The target is formylmethionine deformylase from Coriobacteriales.

Target sequence: MVCDLVKDRAELTKAAQPATAEDSAVAQDVEDTLASLDDASCLAANQIGYPKAIGAYRDNRGRIHVLFNPAITSKMQPFKTQEGCLTKDEPSRVTRYRRIRVSYDALEAGKLVHHEKAFGDWYAEMVQHIVDHIAGAYV

Starting nanobody binder, numbered sequentially along the chain: DVQLQASGGGSVQAGGSLRLSCVASQNISSFFQMGWYRQVPGSQRERVALIRFEFTKYAGSVEGRFTISRDNAKNSIYLQMNNLKPEDSAVYYCRAGVPVPYWGQGTQVTVSS

All structures and binding effects here are computed predictions, however plausible, and none has been measured.

## Trial 1

How does the R52L and G97K variant stack up against the starting design, our first reference? It is predicted to fall behind. The binder's R52, in CDR2, lay near the target's like-charged R58, while G97, in CDR3, made no steady contact. The variant cannot be placed reliably on the target, so contacts cannot explain the loss.

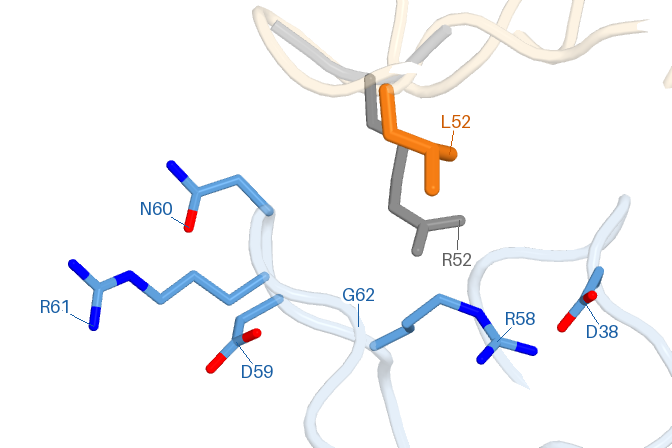
R52L, overlaid on the earlier pose near R58 and N60, with the old side chain gray, the new one orange and target residues blue. The close-ups each come from a single predicted structure, whose polar contacts are dashed; only those that persist from model to model count as bonds in the text.

## Trial 2

Do S30R and V100I do anything to binding? Yes, they are predicted to strengthen it. Binder position 30, in CDR1, keeps its backbone hydrogen bond to the target's W122. In CDR3, V100 lay against target A40 and G84 through L86, whereas the longer I100 rests on the strand residues Q82 and E83. Either edit could be responsible, and both enter the reference.

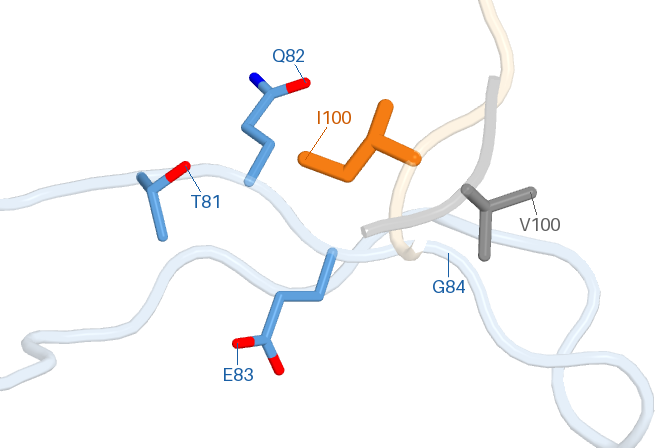
V100I near target Q82 and E83, with the old binder overlaid on the new pose.

## Trial 3

Are V98L and P99I likely to harm binding? No, a large gain is predicted. In CDR3, V98 touched the target's S41, while L98 hydrogen-bonds to it through the backbone and reaches the helix residues W122 and E125. I99 trades proline's contacts with target G84 and E125 for backbone bonds to S41 and packing on C42, M126 and H129, keeping E83. The larger hydrophobic pair probably fills this surface better. Both edits carry forward.

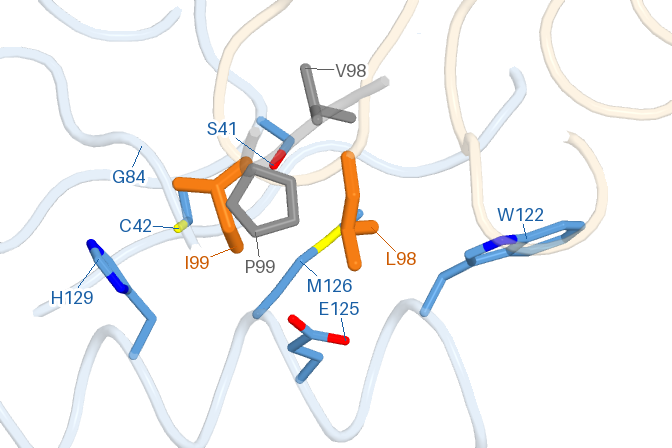
V98L and P99I among target S41, W122, E125, M126 and H129.

## Trial 4

Where does R52K stand against the reference? Far behind, by prediction. The binder's R52 lay against the target's N60, near R58, but with lysine no dependable pose emerges. Since the charge is preserved, arginine's reach or flat guanidinium group may be what matters.

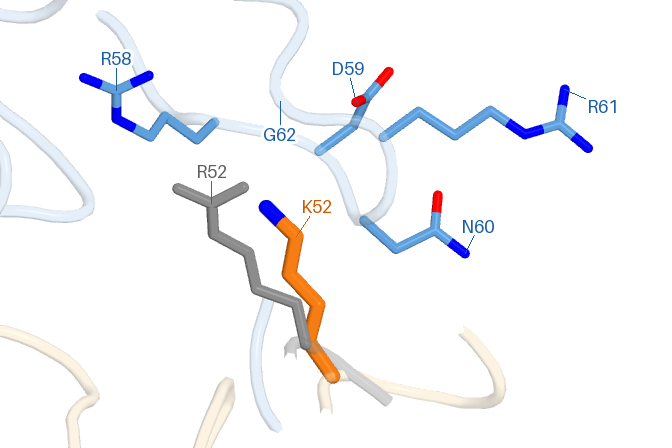
R52K beside target R58 and N60.

## Trial 5

Do F31W and L98N change binding at all? Yes, they are expected to weaken it. In CDR1, F31 only grazed the target's W122, and W31 forms a backbone hydrogen bond to it. The binder's N98 adds a hydrogen bond to target E125 but gives up leucine's packing on W122. That lost hydrophobic contact may outweigh the new bonds, though neither edit is tested alone.

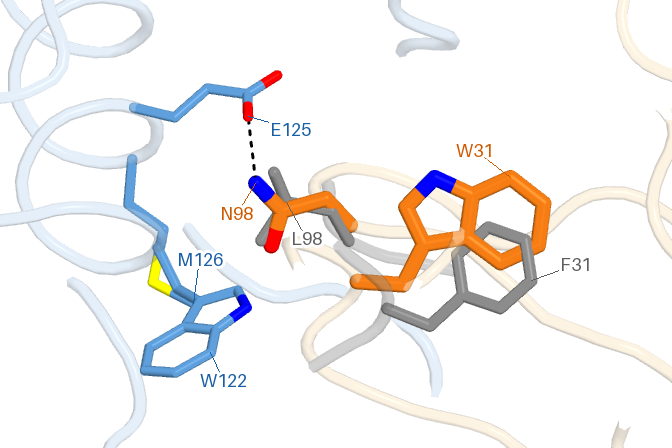
L98N and F31W near target W122, E125 and M126.

## Trial 6

Should we expect R52F and F55D to hurt binding? Yes, the predicted loss is large. The binder's F52 touches the target's G62 instead of N60. Also in CDR2, F55 rested on target R61, but D55 finds no lasting partner despite its complementary charge. Either change could account for the drop.

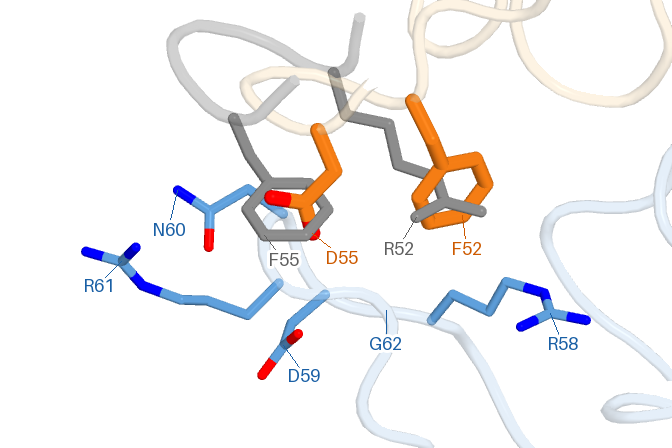
R52F and F55D beside target N60, R61 and G62.

## Trial 7

How does the F32M and R95K variant compare with the reference? It trails in predicted binding. In CDR1, M32 touches the same target residues as F32: D59, N60, W122, Y123 and M126. In CDR3, K95 keeps the salt bridge to target D39 but loses arginine's packing there and its hydrogen bond to the D38 backbone. Both replacements may fit less snugly than the flat groups they displace.

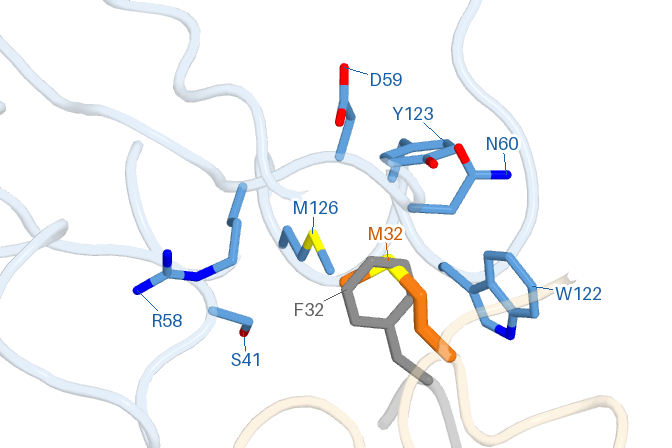
F32M among target D59, N60, W122, Y123 and M126.

## Trial 8

Do F32Y and P101H have any effect on binding? Yes, it weakens in the model. The binder's Y32 retains phenylalanine's packing and adds hydrogen bonds to the target backbone at D59 and N60. In CDR3, H101 keeps proline's contact with target D39, touches A40 and hydrogen-bonds to S41, while binder I99 loses a bond to S41. Burying polar groups may cost more than these bonds repay.

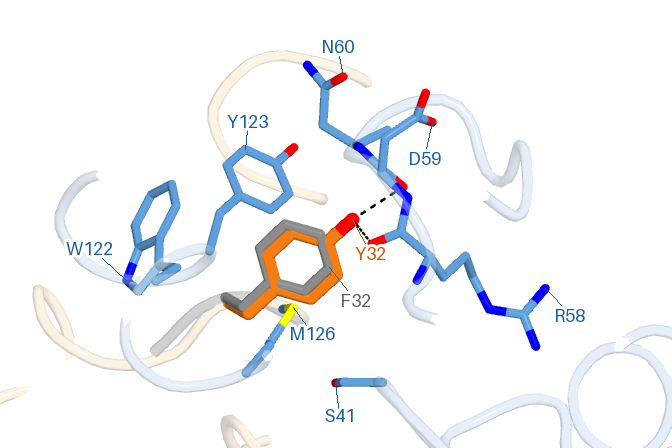
F32Y among target D59, N60, W122 and Y123.

## Trial 9

Is F32A likely to be harmful? Yes, severely so in the prediction. The binder's F32 spanned the target's D59, N60, W122, Y123 and M126, whereas alanine only brushes W122. This lone edit suggests that the ring anchors the interface by filling a partly hydrophobic pocket.

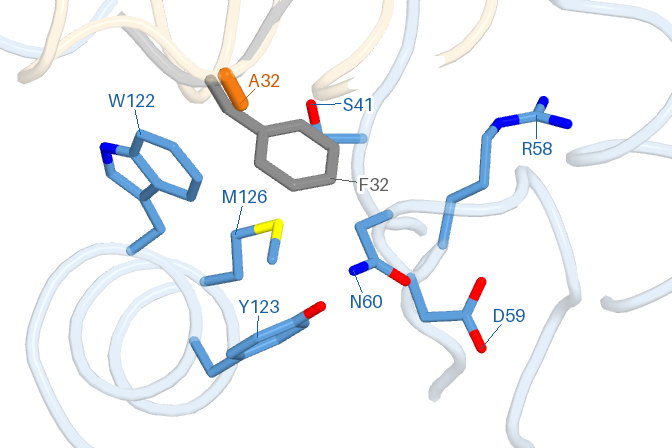
F32A facing target N60, W122, Y123 and M126.

## Trial 10

How does the R52Y and R95N variant measure up? Its predicted binding is far below the reference's. The binder's Y52 keeps contact with target N60 and adds G62. N95, however, loses arginine's hold on the target's D38 and D39, salt bridge included. A short, neutral side chain probably suits that acidic loop poorly, though R52Y may share the blame.

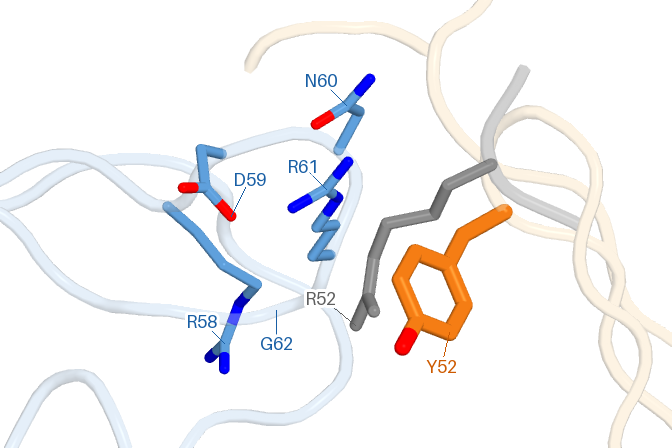
R52Y beside target R58, N60 and G62.

## Trial 11

Do S29E and F32N make a difference? Yes, they lower predicted binding. In CDR1, E29 keeps serine's backbone hydrogen bond to the target's W122. The binder's N32 hydrogen-bonds to target S41 and still touches W122, but lets go of D59, N60, Y123 and M126. The underfilled pocket is the likelier cause.

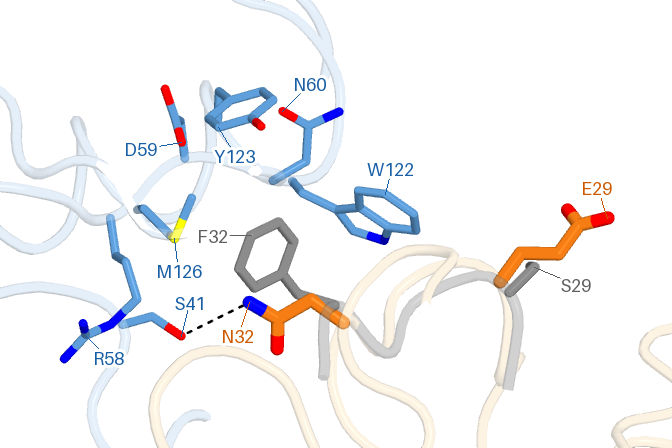
F32N and S29E near target S41 and W122.

## Trial 12

Are F32M and F55D likely to damage binding? Yes, a loss is predicted. The binder's M32 again matches phenylalanine's partners, while D55 nearly loses the contact F55 had with target R61. Neighbouring binder E54 gains a salt bridge to R61, which apparently does not compensate.

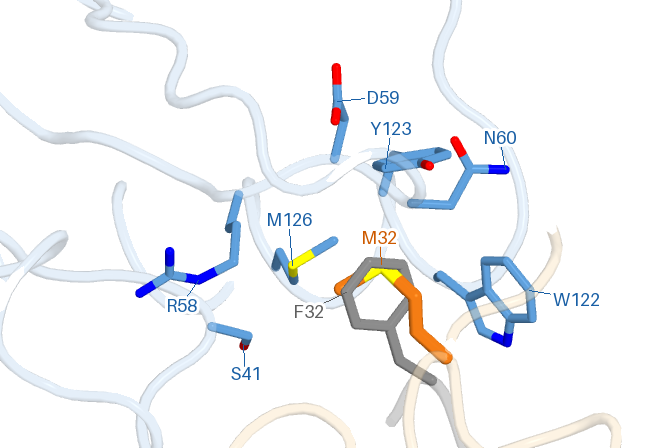
F32M among target N60, W122, Y123 and M126.

## Trial 13

How does F53L fare against the reference? It comes out ahead in predicted binding. In CDR2, F53 lay against the target's W122, and L53 touches both W122 and N60, perhaps because branched leucine fits better between them. Elsewhere, binder K57 gains a salt bridge to target D38, while binder R30 and R95 lose theirs to E125 and D39. F53L joins the reference.

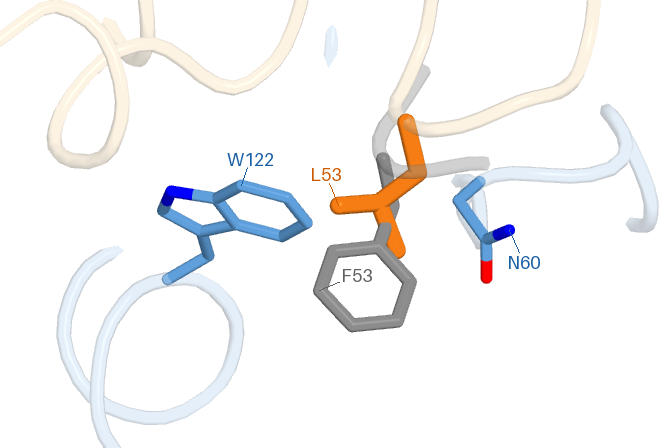
F53L with target N60 and W122.

## Trial 14

Does F32K do anything to binding? Yes, it is predicted to weaken it sharply. In the new reference, the binder's F32 also reaches target S41 and R58, but the lysine variant has no trustworthy pose. Placing a positive charge in a partly hydrophobic pocket beside R58 is plausibly costly.

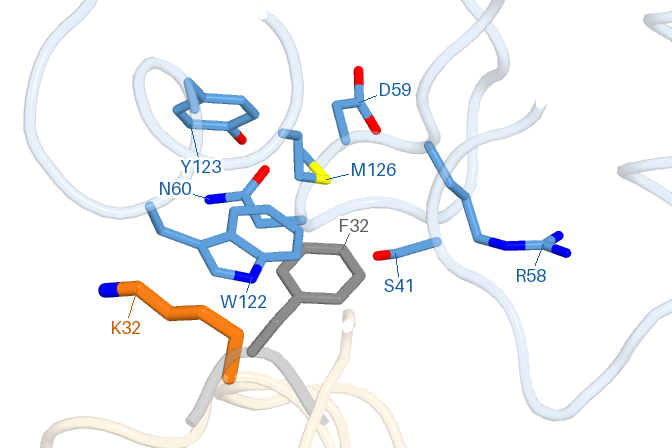
F32K near target R58, W122, Y123 and M126.

## Trial 15

Would F32M with R52L be expected to impair binding? Yes, the computed drop is large. The binder's M32 keeps target N60, W122 and M126 but loses S41, R58, D59 and Y123. L52 scarcely reaches N60, where arginine rested. Binder R47 and K57 also lose salt bridges to target D39 and D38, suggesting a wider loosening.

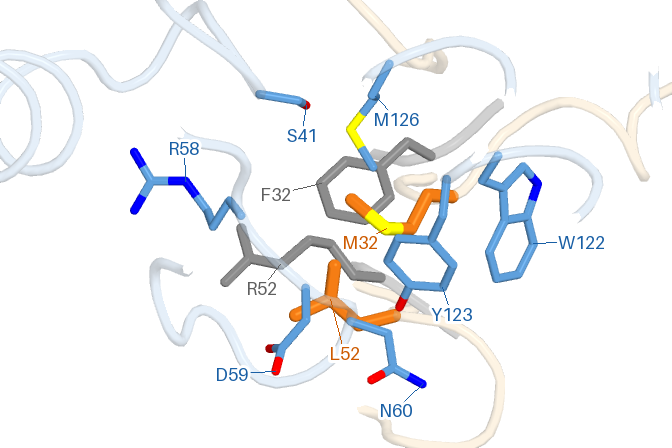
F32M and R52L near target R58, N60, W122 and M126.

## Trial 16

How does R52Q stack up against the reference? It is predicted to lag far behind. The binder's Q52 removes the like-charge pairing with target R58, still touches N60 and adds a hydrogen bond to its backbone. Yet binder F32 loses target S41 and R58, and binder Q33 loses its bond to D39. Arginine may help position its neighbours, though its own contacts do not explain its value.

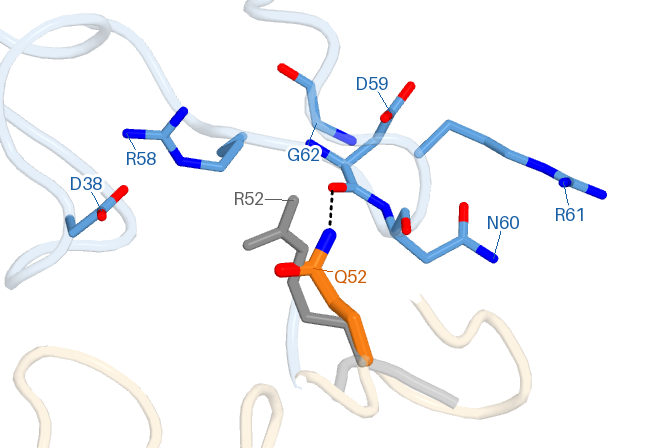
R52Q beside target R58 and N60.

## The final design

The best design comes from trial 13 and carries S30R, F53L, V98L, P99I and V100I. It has a confidently modelled interface and is predicted to bind far better than the start.

Final sequence: DVQLQASGGGSVQAGGSLRLSCVASQNISRFFQMGWYRQVPGSQRERVALIRLEFTKYAGSVEGRFTISRDNAKNSIYLQMNNLKPEDSAVYYCRAGLIIPYWGQGTQVTVSS

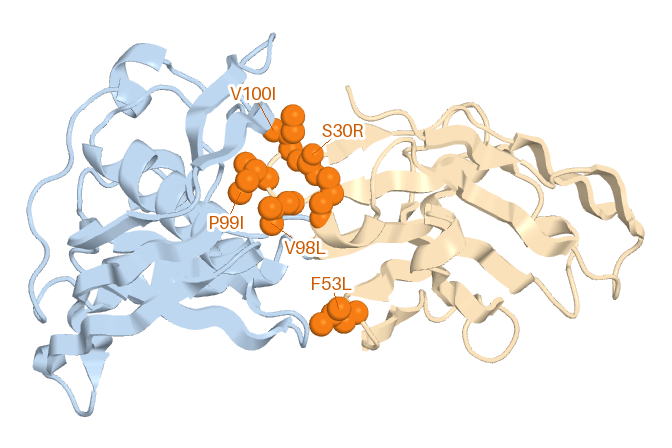
The final complex, with the target pale blue, the binder pale orange and the changed side chains as orange spheres.

## What the target wants

The predictions favor phenylalanine at binder position 32, between the target's R58 to N60 stretch and its helix residues W122, Y123 and M126. They also favor arginine at 52, despite the nearby target R58. Every variant replacing either fared worse, including those with a single edit.

Aliphatic side chains are favored at binder 53, against target N60 and W122, and at 98 to 100, across the helix face and E83. Leucine at 53 is supported on its own, while L98, I99, I100 and R30 arrived in pairs.

The target's acidic D38 and D39 are met by the binder's basic R47, K57 and R95 and polar Q33 and Y37, and target R61 by binder F55. Paired edits tentatively support keeping R95 and F55.

The predictions argue against shrinking or charging position 32, removing R52 to relieve apparent repulsion, or trading hydrophobic packing for extra hydrogen bonds.